Interviewer: The target is ribosome hibernation promoting factor from Verrucomicrobiota, with this sequence: MNGQINITGINLELTEALKNYVNEKAAKLFEHNDRIIRANFDLEYIPTKAPEQSFVAKSTIEIAGPNIVLSVTSADLYKSIDELMDKLIRQIRRAHRLEKEKRNHPQDIDIGDDIPKTK

The starting nanobody, numbered sequentially along the chain, is: QVQLVESGGGLVQAGGSLRLSCAASGRTSSIYLTAWFRQAPGKEREFVAAVFRNGSTYYADSVKGRFTISRDNAKNTVFLQMNSLKPEDTAVYYCAAFSDEVVPLAPGSVDYWGQGTQVTVSS

The predicted pose of the binder on its target:
Amino acid sequence: MNGQINITGINLELTEALKNYVNEKAAKLFEHNDRIIRANFDLEYIPTKAPEQSFVAKSTIEIAGPNIVLSVTSADLYKSIDELMDKLIRQIRRAHRLEKEKRNHPQDIDIGDDIPKTK
Amino acid sequence: QVQLVESGGGLVQAGGSLRLSCAASGRTSSIYLTAWFRQAPGKEREFVAAVFRNGSTYYADSVKGRFTISRDNAKNTVFLQMNSLKPEDTAVYYCAAFSDEVVPLAPGSVDYWGQGTQVTVSS
């Protein structure tokens, strides 16, 4: 097994159908980036929030390097999961490309002092 | 475009508490994630805690249960409540803003930095 998927539910039931849905979507993340160690998903229903903020899908992707994080809220749990996964897979693909470019051009890693965006 | 100003640092005894503030100004609608990083002498800047625009939070393992990050949207201010402080928490704490929605929690992904505020925890 190349990766581990953890799913936690808060104030909602983790049915087998829901777990299967998340697992199937998350497997694509591992397919696109083999440096992912673990994918953690926290699914939550917050009834005291406005309907459009009541279903939270939150992820922490443990990768070789810094963790990648994302949280999506909507009025529907499956919509939150779908948006979460779509955004994650785009970033995972981008992170994989950038890491491959660093290995091919190691001298370019240290030329960021003209862009004060990072330290 | 975005300016971040930290405050609330200082000297405190071990076991004590401090509350850091990060006030954002400028084009703050472009911020998706605000975080605290810290840098101890001779060490690299490390992630501490983050809060998304939607209120979701993330914490480094070393501070879970002791630190709480929160935000006041009306004032464009993010707080870090630091309880049960240890000498190992001594560092300059930096406020950081991310304009990208999905980001690695690393200094290289930060779009805007504050000036830093010193936290010193004495034994």

Designer: All structures and outcomes here come from computational prediction, not from measurement.

Interviewer: What happens with leucine in place of the nanobody's Phe52 and alanine in place of Pro107?

Designer: Phe52, in CDR2, rests against the target's Val69, Leu70 and Ser71, while Pro107, in CDR3, has no consistent contact. The calculation disfavors this variant. It yields no reliable binding pose, and either edit could be responsible.

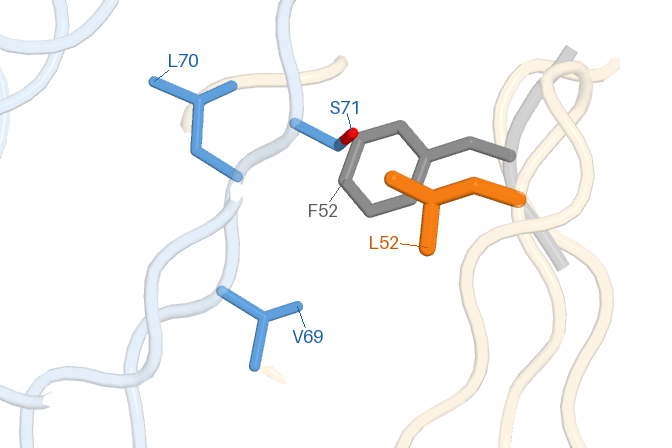
Leucine in place of Phe52 beside Val69, Leu70 and Ser71, with the old side chain gray, the new one orange and target residues blue. Each close-up shows one of several predicted models, with close polar atoms joined by dashes; the text counts only contacts that most of the models share.

Interviewer: And leucine in place of Gly108, with tryptophan in place of Tyr112?

Designer: Both are in CDR3. Gly108 grazes the target's Thr118, and Tyr112 has no regular partner. The pair is disfavored, with no dependable placement on the target. The added bulk may disturb the loop, but the contacts don't say.

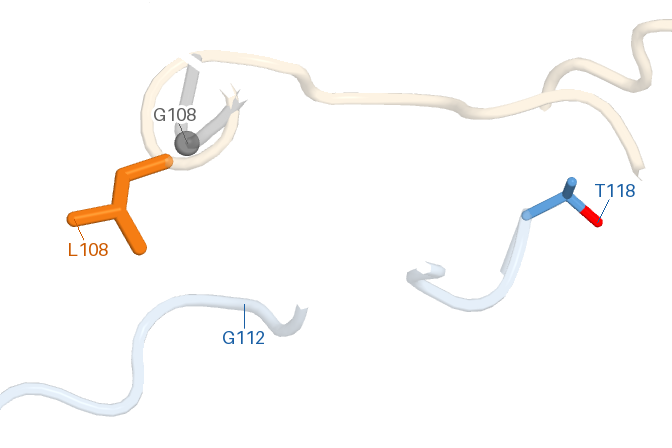
Leucine in place of Gly108, with target Gly112 and Thr118.

Interviewer: What about asparagine in place of Phe52 and serine in place of Pro104?

Designer: Phe52 covers the target strand from Val69 to Ser71, and Pro104 in CDR3 leans on target Pro66 and Ile68. The calculation favors this variant, which becomes the baseline. Asn52 hydrogen-bonds to Ser71, Ser104 only brushes target residues 66 to 68, and the binder's Val103 now packs against Val69. A polar partner may suit Ser71's hydroxyl, and serine may relax the loop, but the two effects can't be separated.

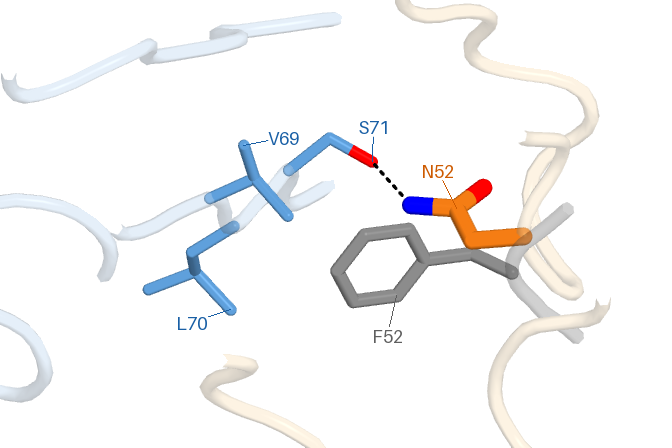
Asparagine in place of Phe52, with target Val69, Leu70 and Ser71.

Interviewer: Next, tyrosine in place of Ser56 and lysine in place of Tyr58?

Designer: In CDR2, Ser56 touches the target's Lys58 and hydrogen-bonds to Ser71. Tyr58 lies against the target's Lys58 and Val69 and bonds to the backbone of Leu70. This is strongly disfavored, and no trustworthy pose emerges. Tyrosine may crowd position 56, while lysine gives up a ring and brings positive charge near a target lysine.

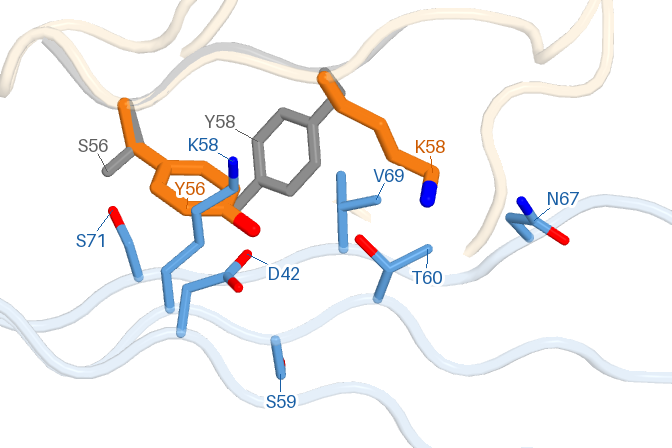
Lysine in place of Tyr58 and tyrosine in place of Ser56, overlaid on the earlier pose near target Lys58, Val69 and Ser71.

Interviewer: How does threonine in place of Ser56 do alone?

Designer: It adds just a methyl group to the serine that meets target Lys58 and Ser71. The calculation strongly disfavors it. Thr56 keeps those contacts and also presses on Ser71, so the contacts don't explain the drop. Possibly the site tolerates little beyond serine's size.

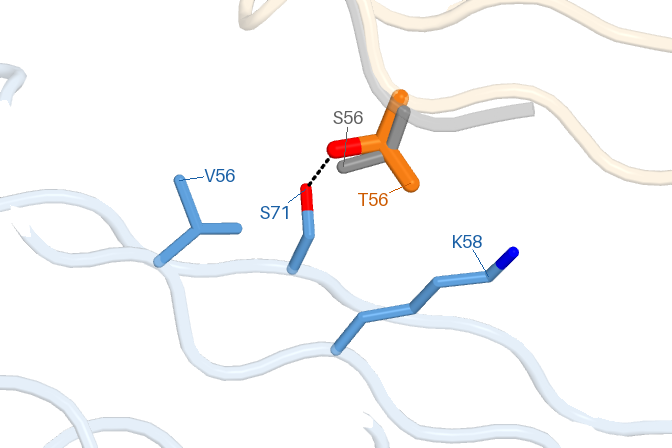
Threonine in place of Ser56, with target Val56, Lys58 and Ser71.

Interviewer: And glutamine in place of Tyr58, with threonine in place of Val110?

Designer: Tyr58 contacts target Lys58, Val69 and Leu70, whereas Val110 in CDR3 just skims target Pro116. The variant is heavily disfavored and has no settled pose. I suspect the loss of the aromatic ring, though neither edit is tested alone.

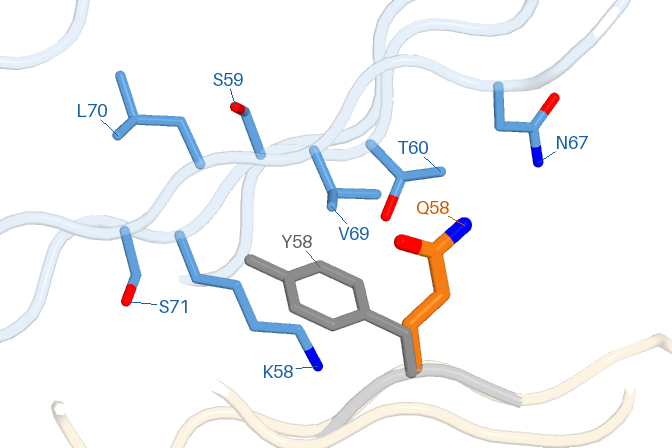
Glutamine in place of Tyr58, overlaid on the earlier pose near target Lys58, Val69 and Leu70.

Interviewer: What does glycine in place of Ala106 do?

Designer: Ala106, in CDR3, sits against Pro66 in a target loop. This edit is favored by the calculation and joins the baseline. Gly106 hardly touches Pro66, so extra contact isn't the explanation. Glycine's backbone freedom may help CDR3 settle.

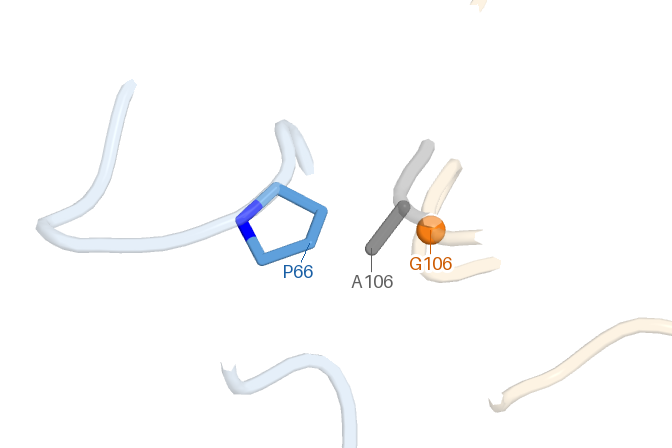
Glycine in place of Ala106, beside target Pro66.

Interviewer: Then asparagine in place of Val102 and leucine in place of Ser104?

Designer: Val102 in CDR3 nestles between the target's strand residue Leu70 and helix residues Lys87 and Gln91. Ser104 lightly touches target residues 66 to 68. The calculation disfavors the pair by a wide margin. The pose shifts, Asn102 keeps only Gln91, and Leu104 packs against Pro66 and Ile68. A polar amide probably suits Leu70 poorly, and the leucine may also displace the loop.

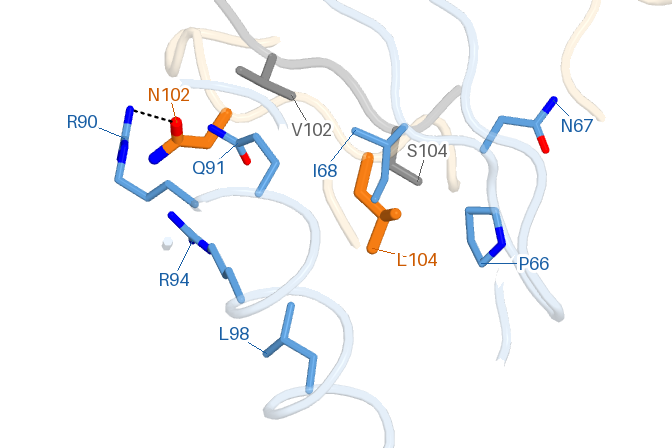
Asparagine in place of Val102 and leucine in place of Ser104, with target residues including Pro66, Ile68 and Gln91.

Interviewer: What about tyrosine in place of Glu101?

Designer: This CDR3 glutamate packs against the target's Lys87 and forms a salt bridge with it, but also lies near the like-charged target Glu83. Tyrosine is strongly disfavored, leaving no credible pose. The salt bridge seems to outweigh any repulsion, although the ring may also fit badly.

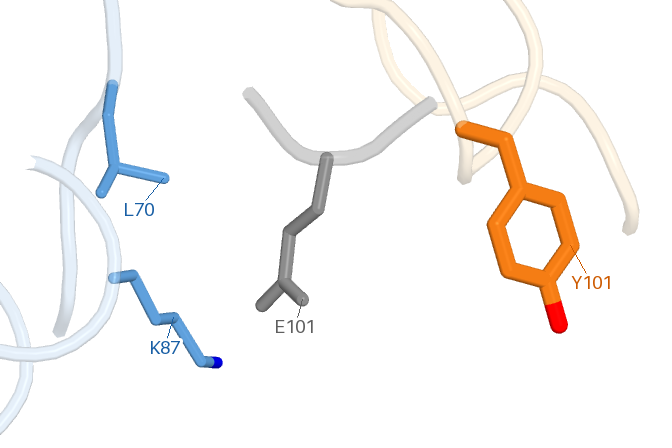
Tyrosine in place of Glu101, overlaid on the earlier pose near target Leu70 and Lys87.

Interviewer: And phenylalanine in place of both Leu33 and Thr57?

Designer: Leu33 in CDR1 only just reaches target Val69, and Thr57 in CDR2 hydrogen-bonds through its backbone to target Lys58. The calculation disfavors this variant. Phe57 keeps the backbone bond and Phe33 packs against Val69, but the binder's Val103 loses its packing there. The ring at 33 may simply be displacing an existing contact.

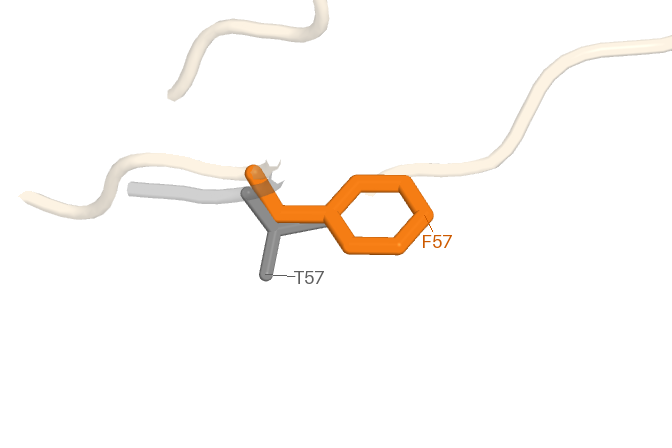
Phenylalanine in place of Thr57, with no target residue near enough to draw.

Interviewer: How about tyrosine in place of Asn54 and methionine in place of Gly106?

Designer: Asn54 in CDR2 hydrogen-bonds to both the side chain and backbone of target Ser71 and touches Thr73. Gly106 grazes target Pro66. The combination is sharply disfavored, with no reliable pose. Tyrosine probably can't reproduce the amide's bonds, and methionine adds bulk where removing a methyl helped.

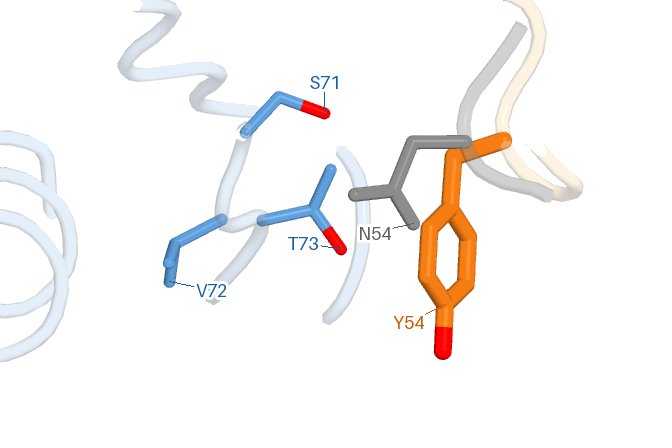
Tyrosine in place of Asn54, overlaid on the earlier pose near target Ser71, Val72 and Thr73.

Interviewer: What if proline goes back in place of Ser104?

Designer: The serine makes only faint contact with target Pro66, Asn67 and Ile68. The calculation strongly disfavors the reversal, and finds no dependable pose. Proline was compatible with the starting pose, so its effect appears to depend on context. With Asn52 and Gly106 present, the loop may need a shape that proline prevents.

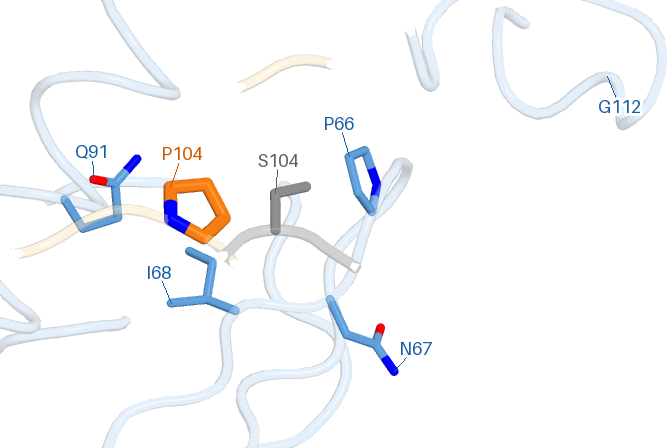
Proline in place of Ser104, with target residues including Pro66, Asn67 and Ile68.

Interviewer: And histidine in place of Ser56, with alanine in place of Val103?

Designer: Ser56 meets target Lys58 and Ser71. Val103 in CDR3 packs against target Val69 and pairs with it backbone to backbone. This variant is heavily disfavored, and its pose moves. His56 still bonds to Ser71 but leans on target Val56 instead of Lys58. Ala103 keeps only the backbone bond, and the binder's Asn54 loses its bond to Ser71's backbone. Crowding at 56 and lost packing at 103 could both contribute.

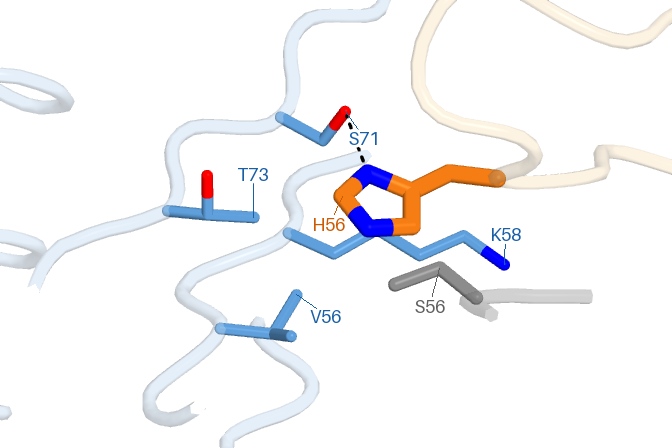
Histidine in place of Ser56, with target Val56, Lys58, Ser71 and Thr73.

Interviewer: What happens with aspartate in place of both Asn52 and Asn54?

Designer: Both asparagines hydrogen-bond to target Ser71, and Asn54 also reaches its backbone and Thr73. The calculation strongly disfavors the swap. Asp52 still bonds to Ser71, but Asp54 keeps only Thr73. The binder's Tyr58 also loses its bond to Leu70, and Val103 its packing on Val69. Aspartate's side chain can't donate hydrogen bonds as an amide does, and the neighboring negative charges may repel each other.

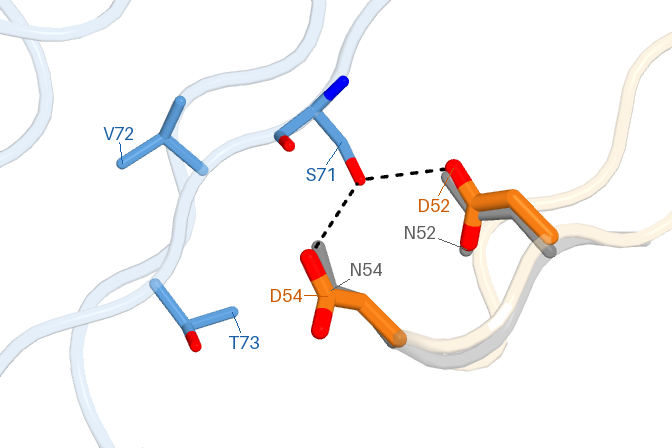
Aspartate in place of Asn52 and Asn54, with target Ser71, Val72 and Thr73.

Interviewer: And glutamine in place of Ser56, with methionine in place of Val103?

Designer: Again these are the serine against target Lys58 and Ser71 and the valine against target Val69. The pair is strongly disfavored, with no trustworthy placement. That fits the apparent size limit at 56, so methionine's own effect stays unknown.

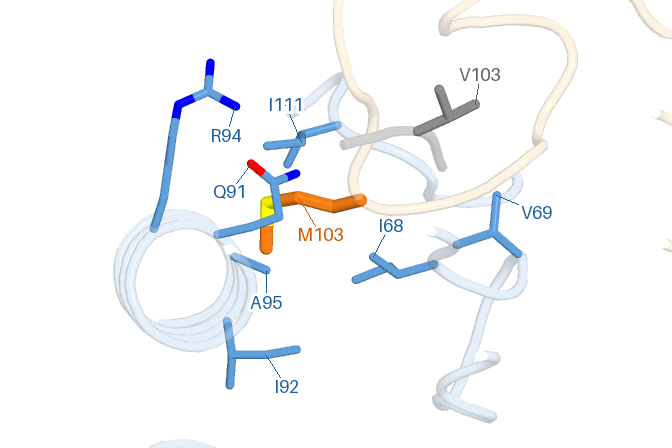
Methionine in place of Val103, overlaid on the earlier pose near target Ile68, Val69 and Gln91.

Interviewer: What about tryptophan in place of both Tyr32 and Tyr58?

Designer: Tyr32 in CDR1 has no consistent target contact. Tyr58 rests on target Lys58 and Val69 and bonds to Leu70's backbone. The calculation favors this variant, and it becomes the baseline. Trp32 also stays off the target, while Trp58 spreads over Lys58, Thr60, Val69, Leu70 and Ser71, hydrogen-bonding to Thr60 and the backbone of Ser59. Its broad ring bridging neighboring strands is the likely reason, though an indirect effect of Trp32 can't be excluded.

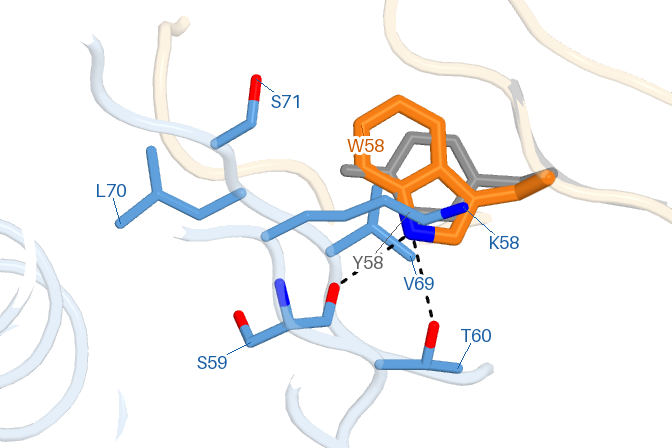
Tryptophan in place of Tyr58, with target Lys58 to Thr60 and Val69 to Ser71.

Interviewer: Which design comes out best overall?

Designer: That one, carrying Trp32, Asn52, Trp58, Ser104 and Gly106. The calculation strongly favors it over the start and predicts its interface with confidence. Its sequence is: QVQLVESGGGLVQAGGSLRLSCAASGRTSSIWLTAWFRQAPGKEREFVAAVNRNGSTWYADSVKGRFTISRDNAKNTVFLQMNSLKPEDTAVYYCAAFSDEVVSLGPGSVDYWGQGTQVTVSS

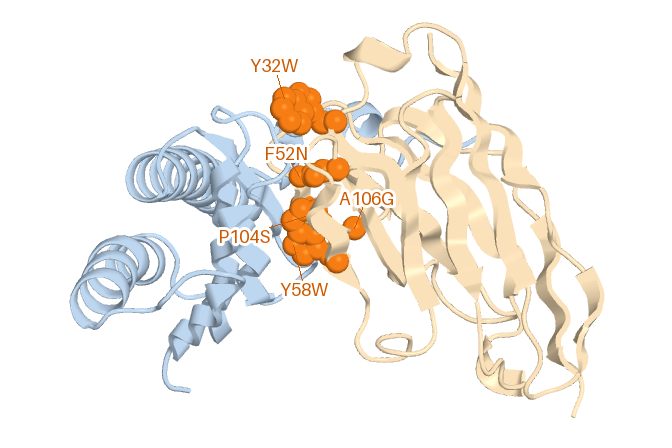
The whole final complex, with the target pale blue, the binder pale orange and side chains that differ from the start as orange spheres.

Interviewer: So what does this target want from a binder?

Designer: The predictions favor a binder that follows the target's strand from Val69 to Ser71. In CDR2, they favor neutral hydrogen-bonding side chains around Ser71, namely Asn52, Asn54 and a small Ser56. Thr57's backbone bonds to target Lys58, and a large aromatic at binder position 58 lies across the strands.

In CDR3, they favor Glu101 opposite target Lys87 and compact hydrophobic residues, Val102 and Val103, against Leu70 and Val69. The backbones of Val103 and Leu105 pair with target Val69 and Asn67. Small, flexible residues suit 104 and 106, even though they touch little.

The predictions argue against enlarging Ser56, losing the ring at 58, putting paired aspartates near Ser71, replacing Glu101 with tyrosine, and stiffening or bulking up the loop beside target Pro66. Many of these edits come in pairs, so the single-edit lessons at 56, 101, 104 and 106 are the firmest.